Q: How does a small helical protein grip a surface where an exposed tryptophan and several greasy side chains lie among polar groups that water already satisfies? The site belongs to a thioredoxin family protein from Microbulbifer, and the binder is an 81-residue minibinder.

Target sequence: MSSSDYWEPYSAERLETARSEGRAVLANMTAAWCITCLMNEKAVLSSTEVSDALERLNVVALKGDWTNQDPRISELLAKYGRTSVPLYLLYPADGGDAKILPQILSQDDLLQELENAVDSPLSTGVTQ

Starting binder: SEEDEQIVRNMLANVEEFDKYLEEKLPERARKKTRRVLRRFRRRFRRMLESGDSTIEGLIIKAKAFAAILIEVLELVKEES

The predicted pose of the binder on its target:
Amino acid sequence: MSSSDYWEPYSAERLETARSEGRAVLANMTAAWCITCLMNEKAVLSSTEVSDALERLNVVALKGDWTNQDPRISELLAKYGRTSVPLYLLYPADGGDAKILPQILSQDDLLQELENAVDSPLSTGVTQ
Amino acid sequence: SEEDEQIVRNMLANVEEFDKYLEEKLPERARKKTRRVLRRFRRRFRRMLESGDSTIEGLIIKAKAFAAILIEVLELVKEES
């Protein structure tokens, strides 16, 4: 229904705005011909559990459409050592580095990663 | 074109990654028949992808069809549990 409408278009500007607001960001680099992307969208990203979690945790969801190989998306892929999609990046709310999520998504794992991204791990003083 | 060929290579890599995923995740109680049917279907789809229309629109249609099948496979695996 409307459970997969939470995506905003990716841009570097929108990403930086969301991060400056202290929000975690789920960035989804995808393409309409990408089979793994389509499977992940239907099986995981469109679920009510994920949309509810994104809303509850105030996570900004950004979709980069690489169907026509937009060079701005290609640039982001290259930054993370990728030549193609999918690429799922989770930017933590505390402003730390993005975490690269697995190419084949698990709903339970994604929900846990979203919680972790908002809980802001301490960068500090307590060791391993 | 080279970009279209890269898209097809990416799609074939997706098929191989999912194939490996199924072998790791398919429960032991899944019937041998289910595995055989899926393997045959994937081979036919790969051949169709390699020999058919290479336009982006055509590739999107094929990608959607294959993704829908993969989701049905996952549902069958759950039902076999």

A: It has to cover the nonpolar atoms while offering partners to any polar groups it buries. Here binder helices 1 and 3 supply most of the contacts, around target W33, I35, L38 and M39. Every structure and outcome that follows is a computed prediction, untested by experiment.

Q: With the starting design as the current lead, what do the swaps N10A and A63W do?

A: The variant underperforms badly in silico. On binder helix 1, A10 still meets target W33 but cannot make the asparagine's hydrogen bond to target S84. On helix 3, W63 adds contact with target I35 and a hydrogen bond to the W33 backbone, but the binder shifts, and its I7, I60 and F66 each lose a contact. Either swap could be responsible.

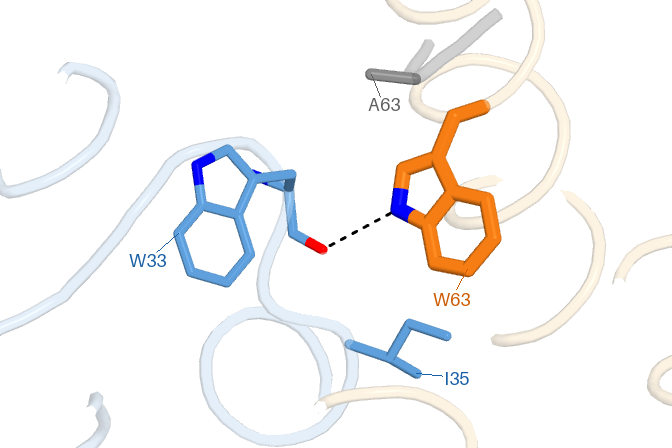
A63W near target W33 and I35, with the old binder laid onto the new pose, the old side chain gray, the new one orange and target residues blue. Throughout, dashed lines are the polar contacts of just the one model drawn; only those that persist from model to model count as bonds in the text.

Q: What about E3R, early in helix 1?

A: It performs about level with the current lead, which stays. E3 only grazes target Q69, and R3 grazes N68 and Q69, so charge seems to matter little at this rim. Binder N14 loses its hydrogen bond to the target I35 backbone, without evident cost.

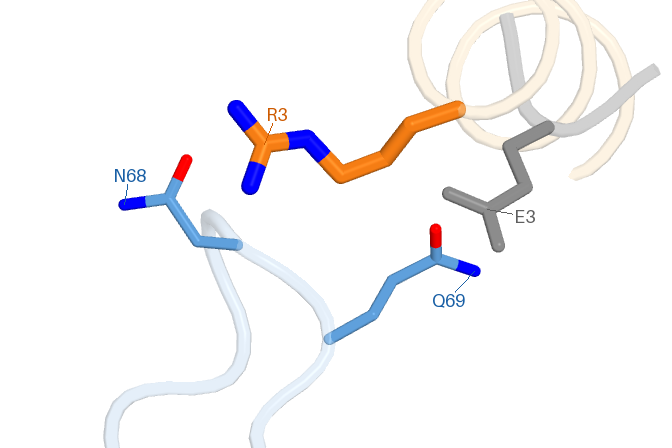
E3R beside target N68 and Q69.

Q: And A67R, on helix 3?

A: In silico it underperforms by a wide margin. A67 rests against target L38, whereas the arginine variant cannot be placed reliably on the target. A long, charged side chain probably has no room where a methyl group fits.

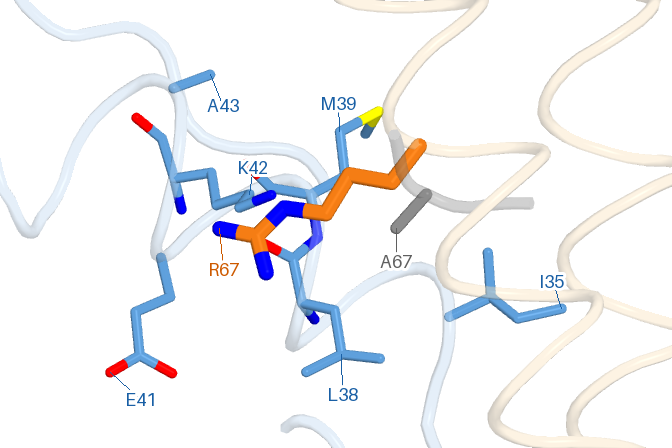
A67R laid onto the earlier pose, near target I35, L38, M39 and K42.

Q: How does F45E, on helix 2, fare?

A: It underperforms heavily in silico. The phenylalanine covers target I35, and with glutamate no dependable binding arrangement is predicted. Burying a carboxylate against a hydrocarbon side chain is costly, which is a likely explanation.

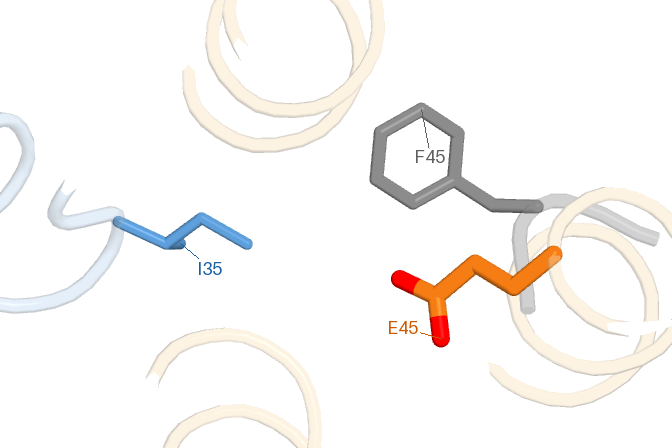
F45E laid onto the earlier pose, next to target I35.

Q: What happens with A63R and K64R together?

A: The pair falls far short, underperforming in silico. Binder A63 originally lies against target W33, and K64 just brushes target L38. Afterward the binder's position is uncertain. Crowding at 63 is plausible, though the two swaps are not separated.

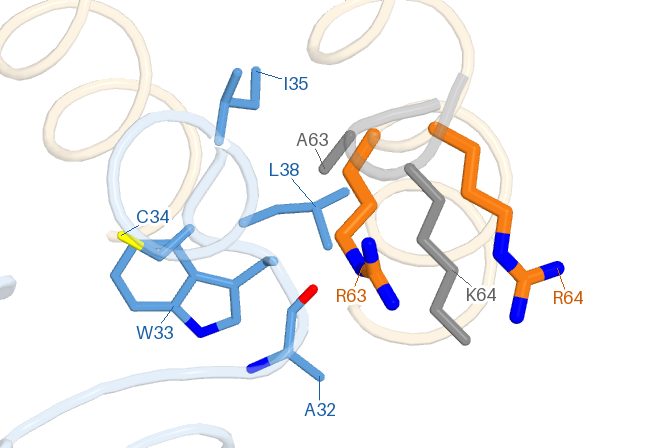
A63R and K64R with target A32, W33, C34, I35 and L38.

Q: What comes of M11F with F66Y?

A: This variant underperforms in silico. On helix 1, F11 keeps the methionine's contact with target W33 and adds I35. On helix 3, Y66 meets target I35 as the phenylalanine does. Binder I7 also gains target Q69, so the contacts do not explain the decline.

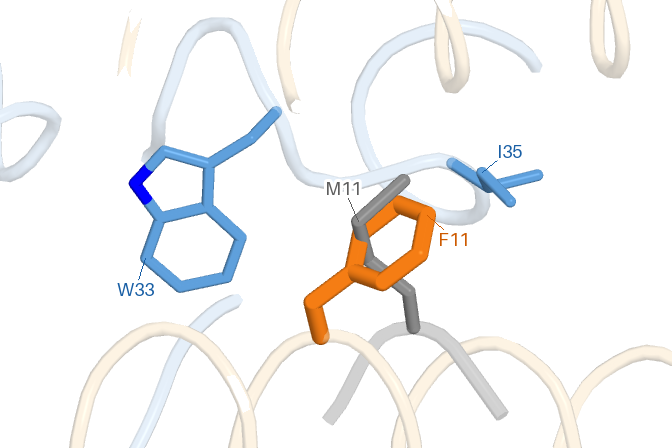
M11F beside target W33 and I35.

Q: And F18I, in helix 1?

A: It outperforms the starting design in silico and becomes the current lead. Both side chains lie against target M39. The smaller, branched isoleucine may fit that flexible methionine better than a flat ring does, though the unchanged partner leaves this an inference. I18 is carried forward.

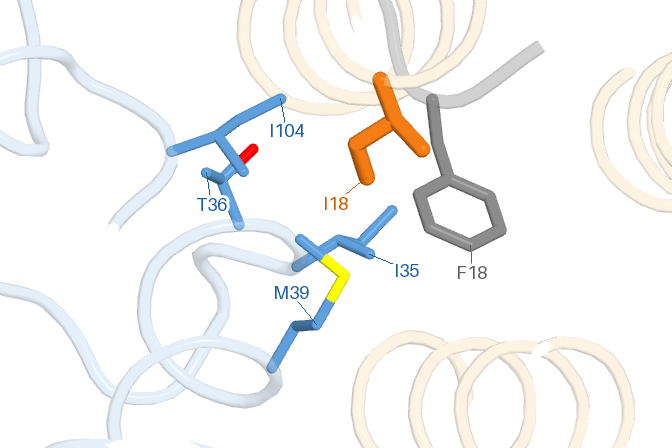
F18I among target I35, T36, M39 and I104.

Q: On that background, what do I7L and Y21F do?

A: They underperform sharply in silico. Both helix 1 positions keep their partners, target W33 for position 7 and target I104 for 21. The losses lie between them: binder N10 loses its hydrogen bond to target S84, and binder N14 and I18 lose their packing against target T36 and M39, respectively. Even conservative swaps may alter how a helix sits.

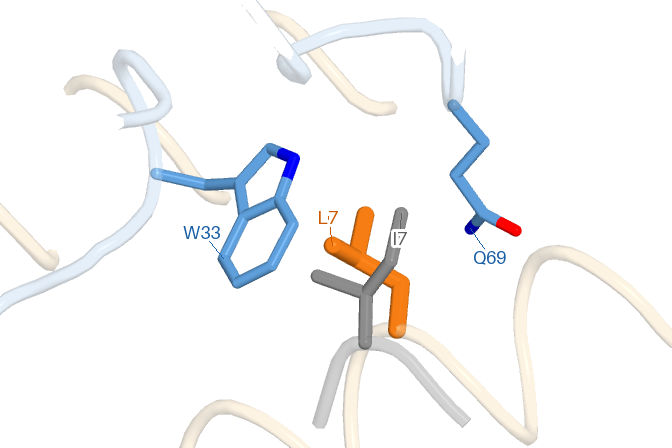
I7L with target W33 and Q69.

Q: How about N10E?

A: In silico, it underperforms the current lead. Like asparagine, glutamate touches target W33 and S84 and hydrogen-bonds to S84, while packing against target T36 passes from binder N14 to I18. The cost may come from partly burying a charge where a neutral amide suffices.

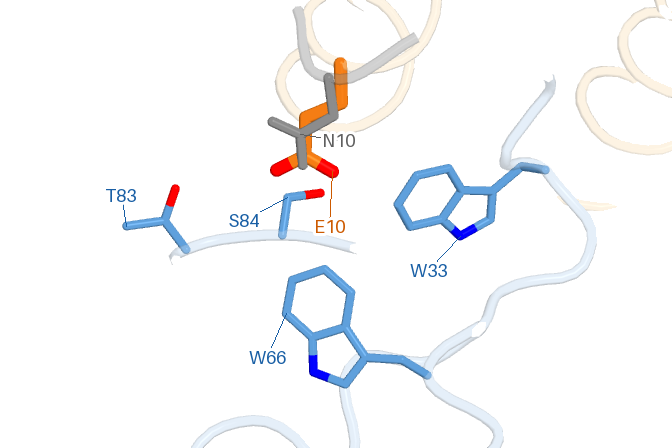
N10E near target W33, W66, T83 and S84.

Q: What if A63Q is paired with F66Y?

A: That combination underperforms severely in silico. In the current lead, these binder positions meet target W33 and I35, respectively, but the variant has no trustworthy placement. F66Y also appears in the milder decline with M11F, which casts suspicion on the glutamine without isolating it.

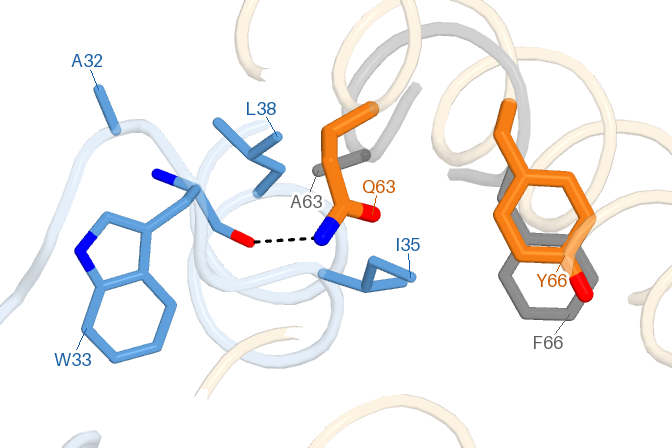
A63Q and F66Y with target A32, W33, I35 and L38.

Q: And V15P with I56R?

A: The variant greatly underperforms in silico. Binder V15 only skims target I35, and binder I56 skims target W33, T67 and N68, yet the swaps leave no convincing model of the complex. Proline lacks the backbone NH that a helix relies on and may distort helix 1. Arginine on helix 3 could also contribute.

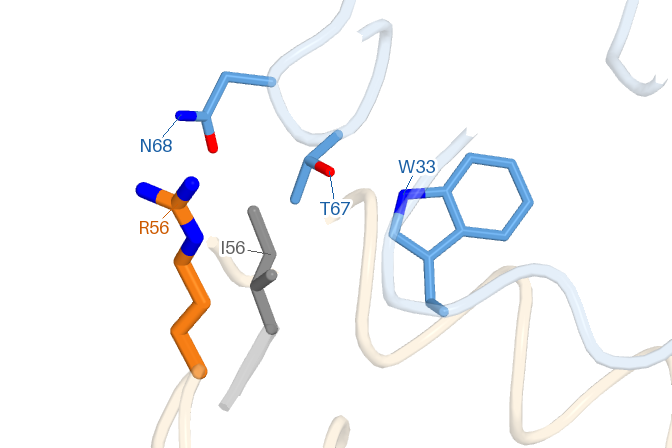
I56R near target W33, T67 and N68.

Q: What do L70P and L74V, both on helix 3, do?

A: Together they underperform in silico. Binder L70 presses against target M39, whereas P70 hardly reaches it, and position 74 only grazes M39 either way. Reduced cover for the methionine and proline strain in the helix are both possible causes.

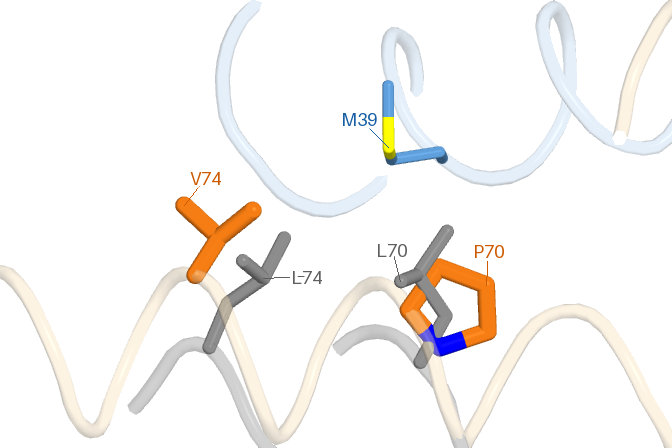
L70P and L74V beside target M39.

Q: How does Y21I compare?

A: Isoleucine underperforms tyrosine here in silico. It still contacts target I104, and binder K64 gains target L38. However, binder N10 loses its hydrogen bond to target S84, and binder M11 and N14 lose packing with target I35 and T36, respectively. The tyrosine may help seat the rest of helix 1.

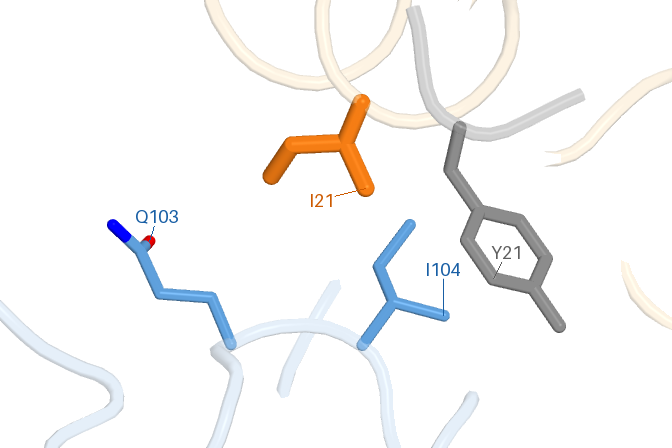
Y21I next to target Q103 and I104.

Q: What about N14T, midway along helix 1?

A: It underperforms by a large margin in silico. In the current lead, N14 hydrogen-bonds to the target I35 backbone and to target T36, and also nestles against T36. T14 makes only glancing contact with either. Threonine is polar too, but it is probably too short to stand in for the amide.

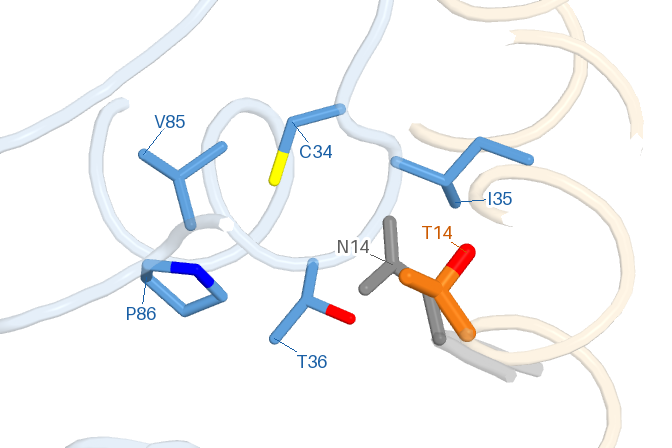
N14T among target C34, I35, T36, V85 and P86.

Q: And A63L by itself?

A: In silico, this variant strongly underperforms. Leucine keeps the alanine's contact with target W33 and adds I35, but helix 1 rearranges its contacts. Binder N10 hydrogen-bonds to target Q69 instead of S84, binder Q6 also reaches Q69, and binder M11 and N14 lose packing with target I35 and T36. Extra bulk at 63 seems to push the binder out of register, which fits all the larger residues tried there.

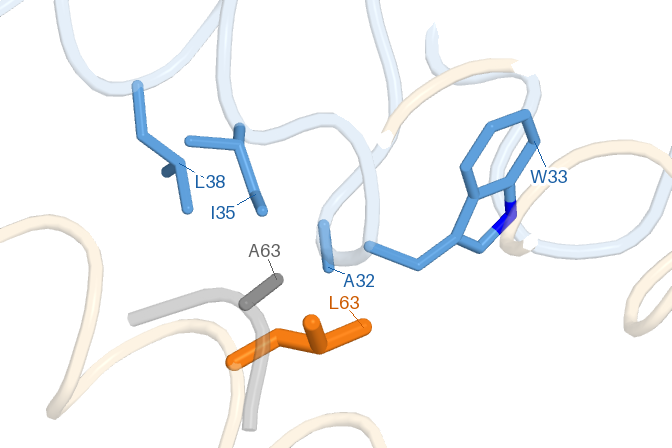
A63L with target A32, W33, I35 and L38.

Q: What follows from M11W plus Y21F?

A: The two underperform the current lead in silico. Binder M11 lies against target W33 and I35, while W11 keeps I35 and trades the W33 packing for a hydrogen bond to its backbone. F21 retains target I104. Binder N14 likewise trades packing against target T36 for a backbone hydrogen bond, and binder I18 loses target M39. The new bonds apparently do not repay the losses, and neither swap can be singled out.

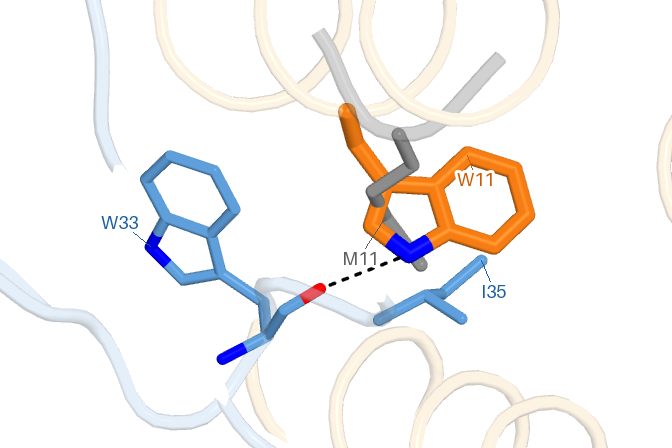
M11W beside target W33 and I35.

Q: How does I60Y, on helix 3, turn out?

A: It underperforms markedly in silico, far behind the current lead. Tyrosine keeps the isoleucine's contacts with target A32 and W33 and extends to T67. Meanwhile binder N10 loses both its packing and its hydrogen bond with target S84, and binder N14 no longer sits snugly on target T36. The larger ring may lever helix 1 away from its partners.

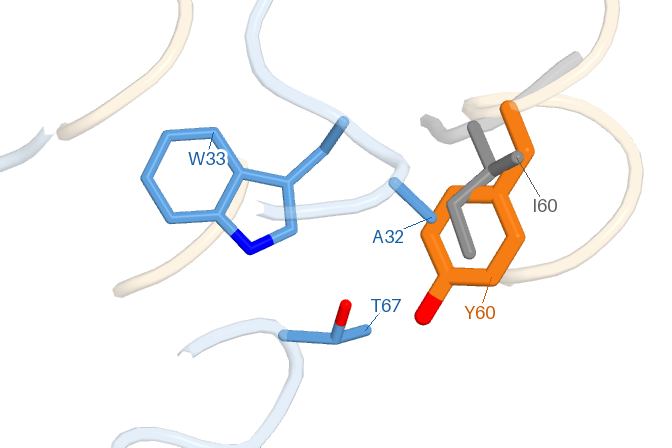
I60Y near target A32, W33 and T67.

Q: And E17M with L22F, both on helix 1?

A: This variant outperforms the current lead in silico and replaces it. Binder E17 scarcely reaches target Q103 and I104, but M17 settles against both and against T36. Binder L22 has no lasting target contact, and F22 just brushes target M39. Binder N14 gives up its packing with target T36, so that loss alone need not spoil a variant. The contacts suggest that a flexible, nonpolar methionine suits this patch, but neither swap is tested alone.

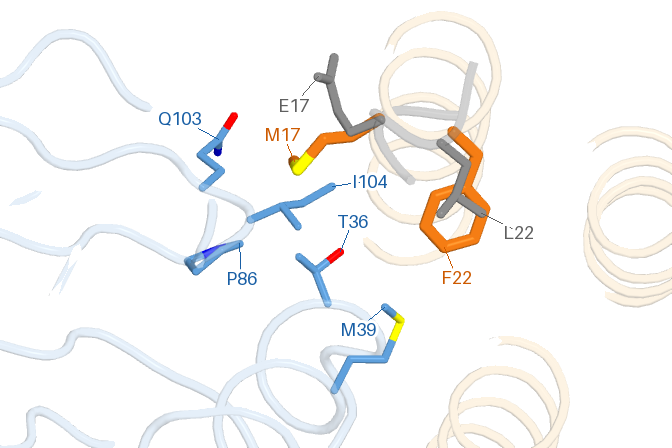
E17M and L22F with target T36, M39, P86, Q103 and I104.

Q: Which design is best overall?

A: The one carrying E17M, F18I and L22F. It far outperforms the starting design in silico, and its interface is predicted with confidence.

Final binder: SEEDEQIVRNMLANVEMIDKYFEEKLPERARKKTRRVLRRFRRRFRRMLESGDSTIEGLIIKAKAFAAILIEVLELVKEES

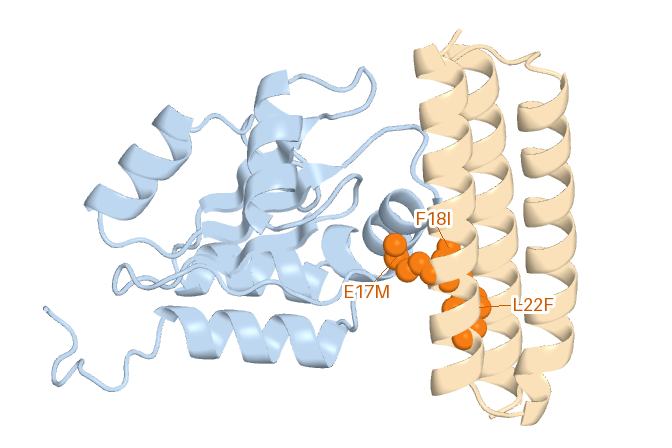
The whole final complex, with the target pale blue, the binder pale orange and the side chains changed by E17M, F18I and L22F as orange spheres.

Q: So what does this target want from a binder?

A: The predictions favor a close-fitting, largely nonpolar face. Binder I7, M11, I56, I60 and A63 surround target W33, binder F45 and F66 cover target I35, and binder I18, L70 and I71 meet target M39. Isoleucine is preferred to phenylalanine at binder position 18. Over target I104, they favor Y21 and, at least alongside F22, M17.

They also favor neutral amides within that face. In the final model, binder N10 hydrogen-bonds to target S84, and binder N14 to the backbones of target I35 and V85.

Binder positions 63 and 67, against target W33 and L38, do best as alanine among the residues tried. The predictions disfavor charge at binder positions 10, 45 and 67, tyrosine at 60, and both variants that put proline in a helix. A bigger side chain often adds a local contact while disturbing others, so they favor additions that leave the rest of the interface seated.